The patch this nanobody covered on DsrH, a sulfur relay protein from Piscirickettsiaceae, spanned short helices, the strands beside them and the loops in between. It mixed acidic and polar side chains with hydrophobic ones, and left several backbone groups open to hydrogen bonding.

Target sequence: MLFILNKNNCIARMHIENAAKGDIILLIEEAVYAAIENNQPRLASDAKVYALEPDMQARGITAKQCQCDTEYVDYNGFVELVATNNPVRSAF

Starting nanobody: QVQLQESGGGLVQAGGSLRLSCAASGNGFSKYTTGWYRQAPGKEREFVAAIGVLGSTTYADSVKGRFTISRDNAKNTVYLQMNSLKPEDTAVYYCASGFYEYWGQGTQVTVSS

Predicted complex (target, then binder):
Amino acid sequence: MLFILNKNNCIARMHIENAAKGDIILLIEEAVYAAIENNQPRLASDAKVYALEPDMQARGITAKQCQCDTEYVDYNGFVELVATNNPVRSAF
Amino acid sequence: QVQLQESGGGLVQAGGSLRLSCAASGNGFSKYTTGWYRQAPGKEREFVAAIGVLGSTTYADSVKGRFTISRDNAKNTVYLQMNSLKPEDTAVYYCASGFYEYWGQGTQVTVSS
């Protein structure tokens, strides 16, 4: 299942941590802050985690700041994730 | 930190072909969108092509149907196959990745008429 998260709060982190193998997490908007390795607890998930590159760039997040387990998609990758993963759930 | 190195440029006659390579040192190439840009003398750098983590591709209108971008994650390398080259394609070609923070030194492509 694809989970699209737009906030970096405790509810969003619960979805990330409880996601099963085979689930996909896509971080957009403010949720992209969850991908930063700046002394925060390591993002732990059995799911594949992606973050939207334009949202990282818009917030001034550099590649050096990012956790190694997350992959980064452009808008075309976002569309591909949505098109190939049903059902989709949005948190918020 | 990722370092990028372009290769494969050179002099070619109009209608010819070249294949550019962008090799990365370090981990991270497969986690980011990688793109090719070019800059002709006296012009601003312009987008040519990009390939995303999931393999989707984007091309500038001026190169669609002539250029093909591809990725080999095992070799940490992205390729730009350039066919049907025109004098207007003459430029220094750069690859970029890592939220477009990492850039190579560039490779010269010259297309003679």

All structures and binding changes here came from computational prediction, with nothing measured in the lab. Residues are numbered sequentially along each chain, without an antibody numbering scheme. Each mutant was built from and compared with the reference, the best design up to that point, which at first was the starting nanobody.

## Mutant 1: all three CDRs

Thr33 to His, Gly52 to Arg and Phe99 to Leu were flagged as probably binding far more loosely than the reference. The mutant could not be placed reliably on the target, so only the old contacts offered clues. Thr33 in CDR1 had hydrogen-bonded to the target's Glu53 through both side chain and backbone, and Gly52 in CDR2 had grazed the target's Asp74. Phe99 in CDR3 had lain against the target's Glu53, Met56, Gln57, Ile61 to Ala63, Cys66 and Tyr72. The bulkier histidine or arginine may not have fitted, but no mutation could be blamed individually.

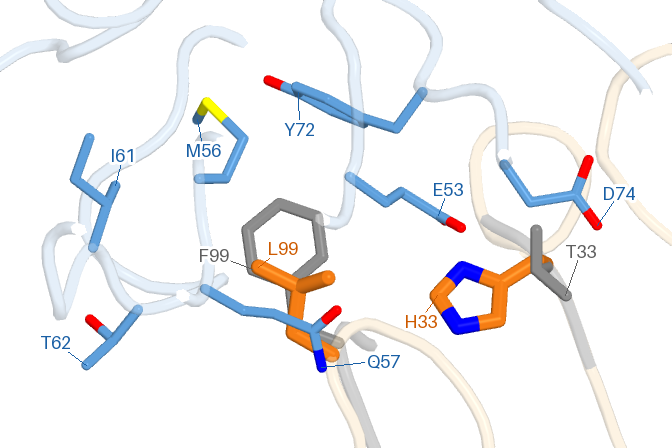
Phe99 to Leu and Thr33 to His, laid onto the reference pose near the target's Glu53, Gln57 and Tyr72, with old side chains gray, new ones orange and target residues blue. In every panel, a dashed line is a polar contact in that particular model; only those that persist from model to model count as bonds in the text.

## Mutant 2: positions 32 and 101

The binder with Tyr32 to Lys and Glu101 to Gly was predicted to be a much weaker hit, and had no dependable pose. Tyr32 had rested against the target's Ala63 and Tyr72, while Glu101 had touched the target's Thr62 and hydrogen-bonded to the backbone of Ala63. Lysine is a poor substitute for a flat ring, and glycine has no side chain to accept that bond, so either could have mattered.

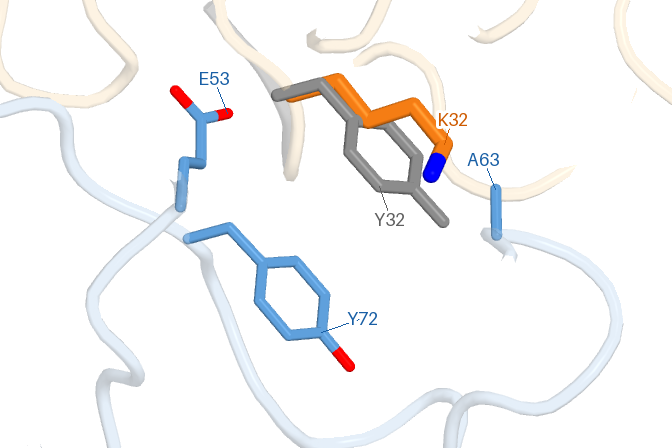
Tyr32 to Lys, laid onto the reference pose beside the target's Glu53, Ala63 and Tyr72.

## Mutant 3: positions 31 and 99

Lys31 to Asn with Phe99 to Lys was likely a major setback. Lys31 in CDR1 had stretched along the target's Cys68 and Glu71, hydrogen-bonding to the Cys68 backbone. Asparagine may have been too short for that, and lysine at 99 would have brought a charge to a partly hydrophobic site. With the mutant's placement uncertain, both remained guesses.

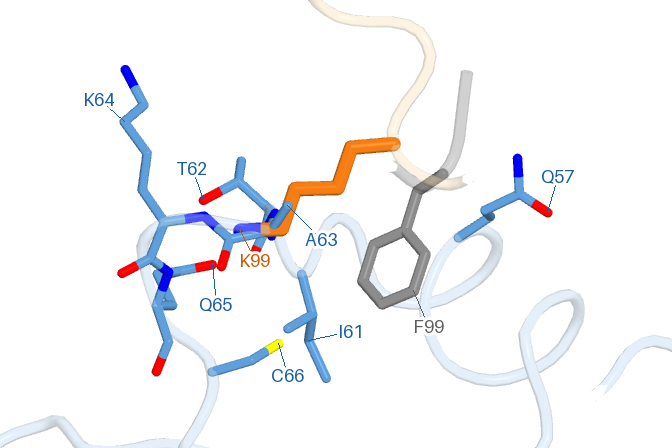
Phe99 to Lys, laid onto the reference pose by the target's Gln57 and Ile61 to Cys66.

## Mutant 4: positions 32 and 58

The sequence containing Tyr32 to Met and Thr58 to Tyr was predicted to bind much more loosely, and no trustworthy complex emerged. Methionine kept position 32 hydrophobic but offered no ring to the target's Tyr72. In CDR2, Thr58 had hydrogen-bonded to the target's Asn76, and the far longer tyrosine was unlikely to put its hydroxyl in the same place.

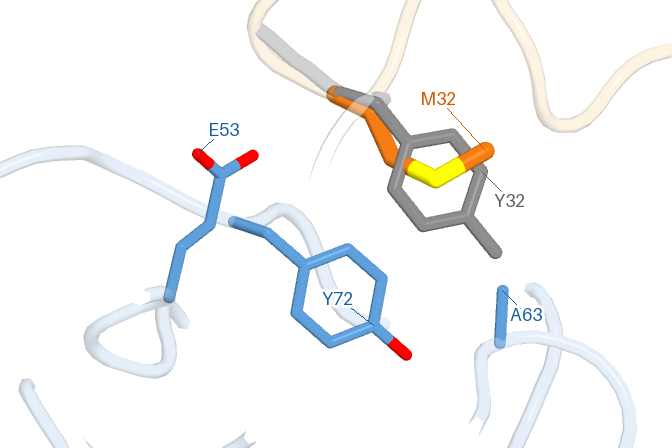
Tyr32 to Met, with the target's Glu53, Ala63 and Tyr72.

## Mutant 5: positions 31, 58 and 99

Given Lys31 to His, Thr58 to Gln and Phe99 to His, the model expected greatly diminished binding. It could not settle on a pose. Histidine lacks the reach Lys31 had used to meet the target's Cys68 backbone, glutamine could overshoot the target's Asn76, and the new ring at 99 was more polar than the old. Their separate effects were unknown.

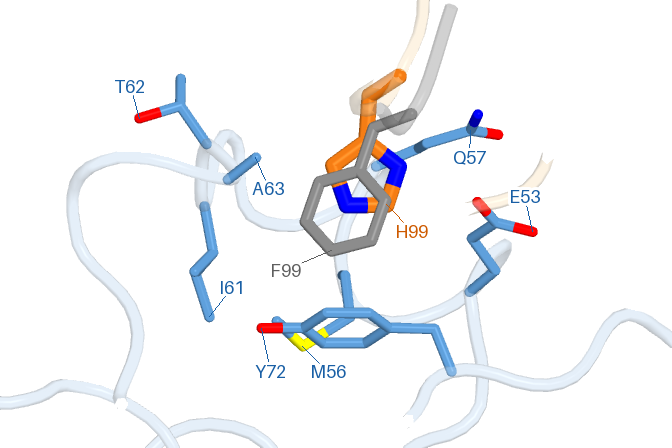
Phe99 to His, among the target's Glu53, Met56, Gln57, Ala63 and Tyr72.

## Mutant 6: positions 54 and 102

Leu54 to Ser and Tyr102 to Gln were flagged as probably far looser in binding, with the docking left unresolved. Leu54 was the main hydrophobic contact of CDR2, nestled among the target's Tyr50, Val73, Gly77, Glu80 and Leu81. A small, polar serine would presumably leave that hollow unfilled. Glutamine also removed the CDR3 ring that had leaned on the target's Ala63.

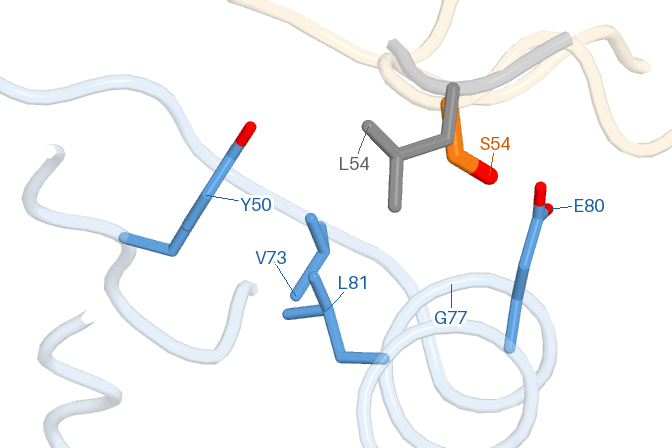
Leu54 to Ser, laid onto the reference pose among the target's Tyr50, Val73, Gly77, Glu80 and Leu81.

## Mutant 7: positions 57, 98 and 102

The binder with Thr57 to Tyr, Gly98 to Ile and Tyr102 to Glu was a much weaker hit in the prediction, lacking a credible pose. Thr57 had only brushed the target's Asn76, and Gly98 the target's Ala63. A light contact need not mean spare room, and isoleucine may have crowded the interface or reshaped CDR3. Glutamate meanwhile replaced the ring beside the target's Ala63 with a charge.

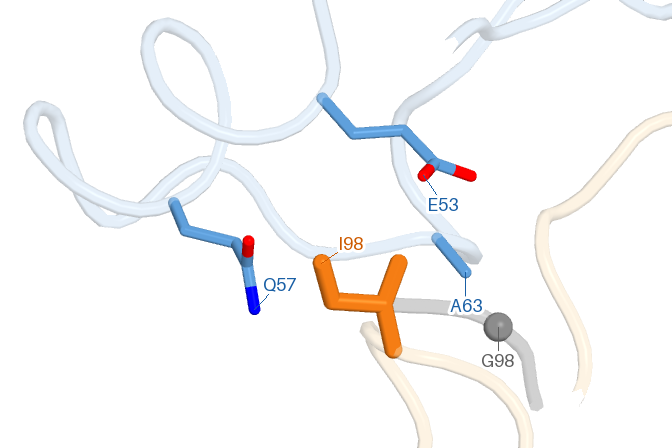
Gly98 to Ile, laid onto the reference pose near the target's Glu53, Gln57 and Ala63.

## Mutant 8: positions 52 and 57

Gly52 to Glu with Thr57 to Gln was likely a setback, and again the pose was uncertain. The original CDR2 residues had just skimmed the target's Asp74 and Asn76, respectively. Glutamate could have been repelled by Asp74, but the oppositely charged arginine at 52 had also been part of a losing mutant. Lack of space would fit both cases, though neither mutation was tested alone.

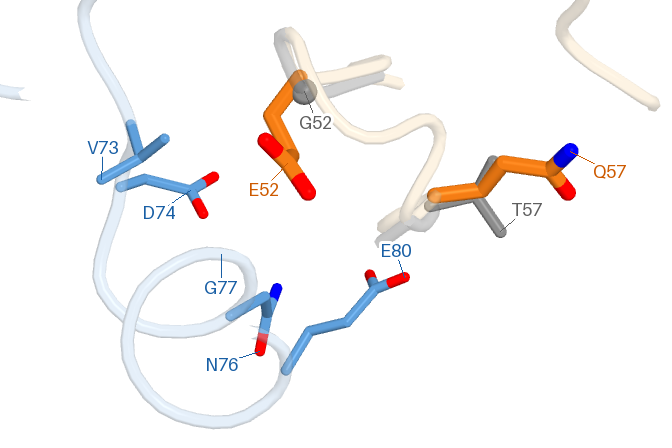
Gly52 to Glu and Thr57 to Gln, with the target's Asp74, Asn76 and Glu80.

## Mutant 9: positions 32 and 99

The sequence containing Tyr32 to Phe and Phe99 to Leu was predicted to bind more tightly, and became the reference. Phe32 kept its hold on the target's Ala63 and Tyr72 and added Cys66, while the binder's Lys31 gained contact with the target's Tyr72. Leu99 covered less than the old ring, touching the target's Glu53, Gln57 and Thr62, and its backbone bond to Gln57 was not seen.

Losing a hydroxyl at 32 and bulk at 99 may have let the two residues share this hydrophobic surface more comfortably. Leu99 had also been in mutant 1, so that result probably depended on the mutations accompanying it.

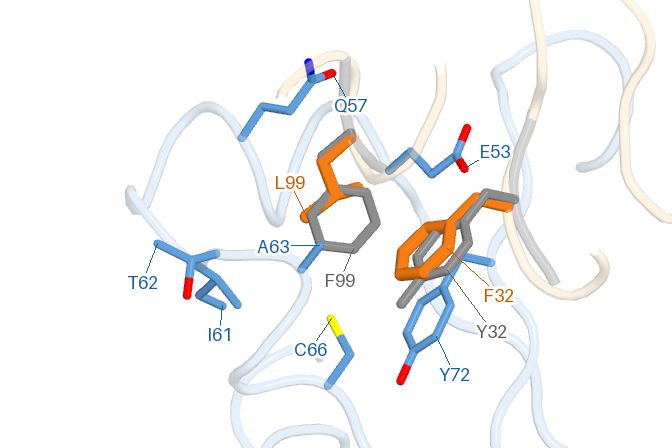
Phe99 to Leu and Tyr32 to Phe, with the target's Glu53, Gln57, Ala63, Cys66 and Tyr72.

## Mutant 10: positions 100 and 101

Given Tyr100 to Asn and Glu101 to Asp, the model expected improved binding, and both were carried into the new reference. Asp101 preserved the contact with the target's Thr62 and the hydrogen bond to the Ala63 backbone, and now also lay against Ala63. The shorter acid may have drawn CDR3 closer. Asn100, like the tyrosine before it, only grazed the target's Gln57, so its contribution was unclear.

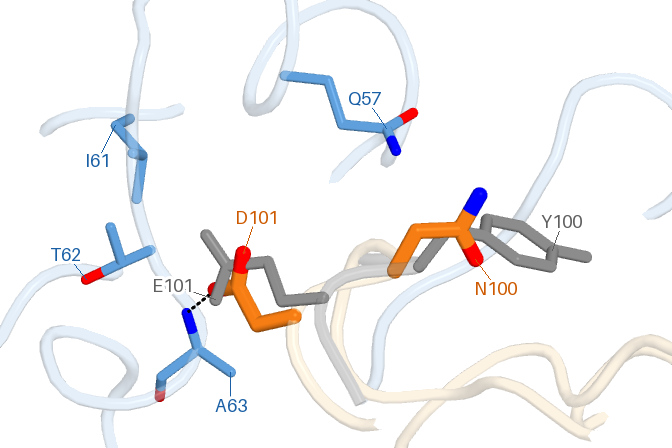
Glu101 to Asp and Tyr100 to Asn, beside the target's Gln57, Thr62 and Ala63.

## Mutant 11: positions 54 and 99

Leu54 to Ile and Leu99 to Arg were flagged as probably binding much more loosely. No reliable arrangement was found. In the current reference, Leu99 touched the target's Glu53, Met56, Gln57 and Thr62, with the backbone bond to Gln57 restored. Arginine may have been too long and charged there, despite the nearby acid. Isoleucine branches closer to the backbone than leucine and may have fitted differently against the target's Tyr50 and Leu81.

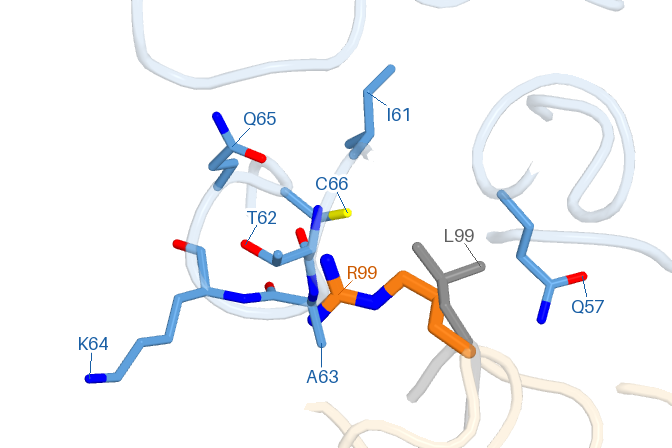
Leu99 to Arg, laid onto the reference pose by the target's Gln57 and Ile61 to Cys66.

## Mutant 12: positions 32, 54 and 56

The binder with Phe32 to Asn, Leu54 to Ile and Ser56 to Gly was predicted to be a far weaker hit, with no convincing pose. Asparagine removed the ring facing the target's Ala63, Cys66 and Tyr72, and glycine removed the hydroxyl that had bonded to the target's Glu80. With those losses alongside it, Ile54 still could not be judged on its own.

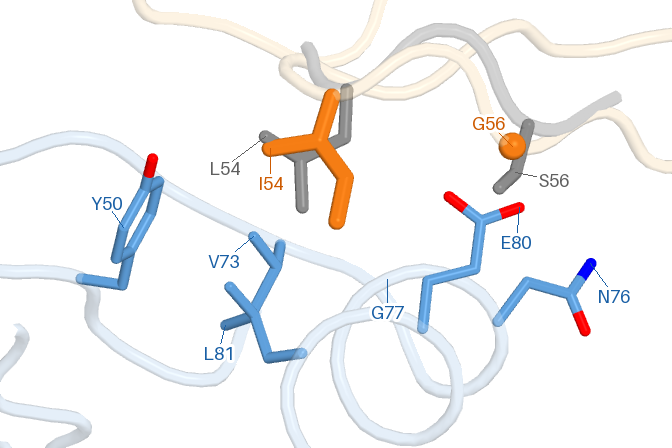
Leu54 to Ile and Ser56 to Gly, with the target's Tyr50, Asn76, Glu80 and Leu81.

## Mutant 13: positions 99 and 102

Leu99 to Ser with Tyr102 to Ile was likely a large setback, and the binder's position was left in doubt. Serine would cover little of the surface around the target's Met56 and Gln57, and isoleucine might not lie against the target's Ala63 as the flat tyrosine had. Either could have loosened the grip of CDR3.

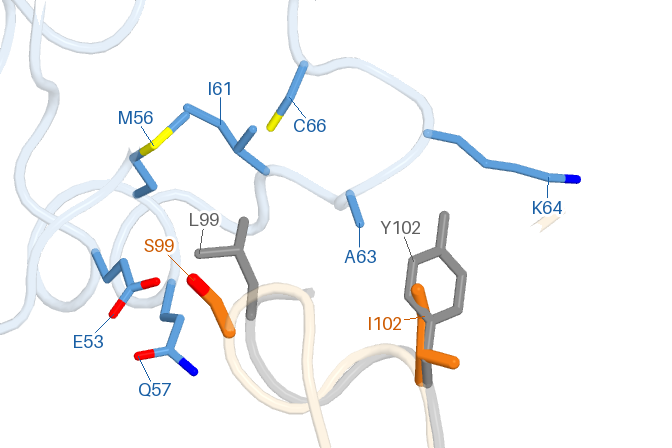
Leu99 to Ser and Tyr102 to Ile, laid onto the reference pose near the target's Met56, Gln57, Ala63 and Lys64.

## Mutant 14: positions 32 and 56

The sequence containing Phe32 to Tyr and Ser56 to Thr was predicted to bind about as tightly as the reference, which stayed in place. Tyr32 kept contact with the target's Tyr72 but lost Ala63 and Cys66. Thr56 traded the hydrogen bond to the target's Glu80 for close contact with Asn76 and Glu80. Both swaps may have been mild, or their effects may have cancelled.

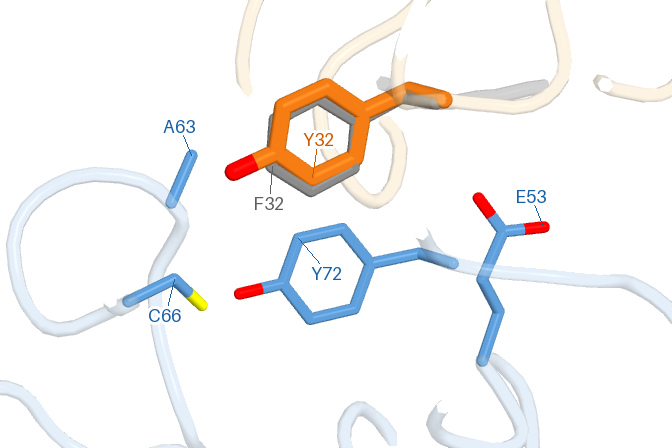
Phe32 to Tyr, with the target's Glu53, Ala63, Cys66 and Tyr72.

## Mutant 15: positions 53, 56 and 99

Given Val53 to Ser, Ser56 to Gly and Leu99 to Tyr, the model expected sharply diminished binding. Yet new bonds appeared. Where Val53 had only brushed the target, Ser53 hydrogen-bonded to the target's Glu71 and the Tyr72 backbone. Tyr99 bonded to the target's backbone from Ile61 to Ala63, and the binder's Tyr102 reached the target's Lys64.

Against this, position 99 lost its backbone bond to the target's Gln57, and Gly56 made no lasting contact. The binder's Phe32 came away from the target's Cys66, and Leu54 from Glu80. The larger Tyr99 may have shifted the binder, though the contacts did not clearly account for so large a drop.

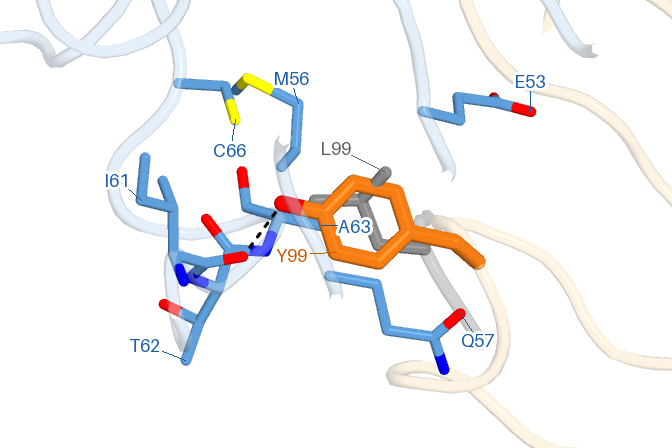
Leu99 to Tyr, among the target's Glu53, Met56, Gln57, Ile61 to Ala63 and Cys66.

## Mutant 16: positions 28, 31 and 100

Gly28 to Ile, Lys31 to Arg and Asn100 to Gly were flagged as probably binding more tightly, and together formed the next reference. Arg31 kept the contact with the target's Cys68 and the backbone pairing with Tyr72, and added hydrogen bonds to the backbone of the target's Cys66 and Gln67. Arginine's broad guanidinium group suits a run of exposed carbonyls, making it a plausible source of the gain. Position 28 stayed off the target and position 100 still just skimmed the target's Gln57, but either could have helped through loop shape.

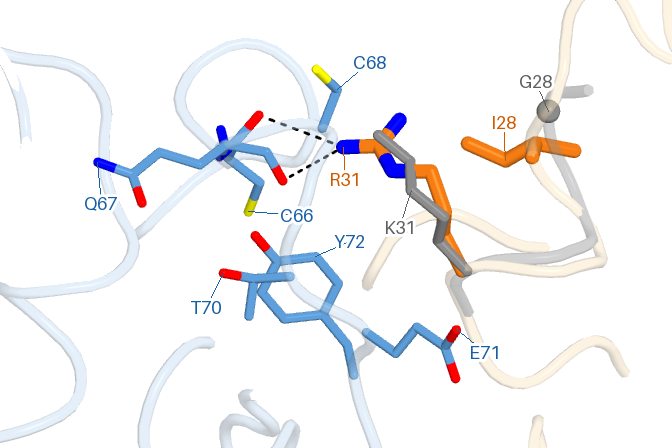
Lys31 to Arg and Gly28 to Ile, with the target's Cys66, Gln67, Cys68 and Tyr72.

## Mutant 17: positions 31, 32 and 99

The binder with Arg31 to Lys, Phe32 to Tyr and Leu99 to Phe was predicted to be a much weaker hit. These mutations restored the starting residues. Lys31 lost the bonds to the target's Cys66 and Gln67, and Tyr32 gave up the target's Cys66 while bonding to the Ala63 backbone. Phe99 spread onto the target's Ala63, Cys66 and Tyr72, and the binder's Val53 gained contact with the target's Glu71. The wider coverage did not compensate, which supported Arg31, Phe32 and Leu99 as a set without separating their roles.

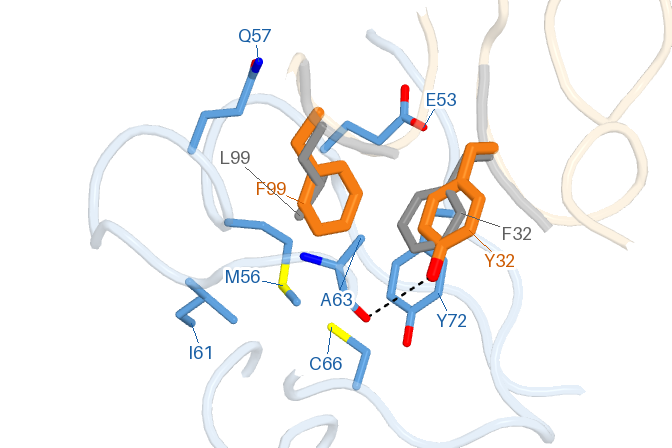
Leu99 to Phe and Phe32 to Tyr, with the target's Met56, Gln57, Ala63, Cys66 and Tyr72.

## What the predictions favored

The best design was mutant 16, which differed from the start by Gly28 to Ile, Lys31 to Arg, Tyr32 to Phe, Phe99 to Leu, Tyr100 to Gly and Glu101 to Asp. Its predicted binding was far better than the starting nanobody's, although confidence in the modelled interface was only moderate.

Final sequence: QVQLQESGGGLVQAGGSLRLSCAASGNIFSRFTTGWYRQAPGKEREFVAAIGVLGSTTYADSVKGRFTISRDNAKNTVYLQMNSLKPEDTAVYYCASGLGDYWGQGTQVTVSS

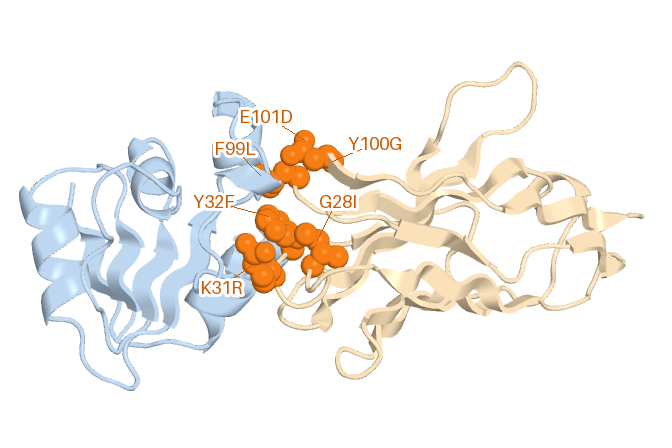
The whole final complex, with the target pale blue, the binder pale orange and side chains that differ from the start as orange spheres.

At the center of the interface, the predictions favored an aromatic ring at binder position 32, against the target's Ala63, Cys66 and Tyr72, and a medium-sized hydrophobic residue at 99, against the target's Met56 and Gln57. Phenylalanine with leucine was the pairing retained. Leu54 filled the hollow by the target's Tyr50, Val73 and Leu81, and Tyr102 covered the target's Ala63.

Around these, the predictions favored polar side chains of suitable reach: a long donor at 31 for the target's Cys66 and Gln67 backbone, a short acid at 101 for the Ala63 backbone, and threonines at 33 and 58 for the target's Glu53 and Asn76. Position 100 did not appear to need a large side chain.

Mutants fared poorly when they carried charged or polar residues at 99, lost the ring at 32 or 102, replaced Leu54, removed the hydroxyl at 56 or enlarged the glycines at 52 and 98. Because mutations always came in groups, these are patterns to avoid, with no single substitution proven at fault. Extra contacts alone were no guarantee of better predicted binding.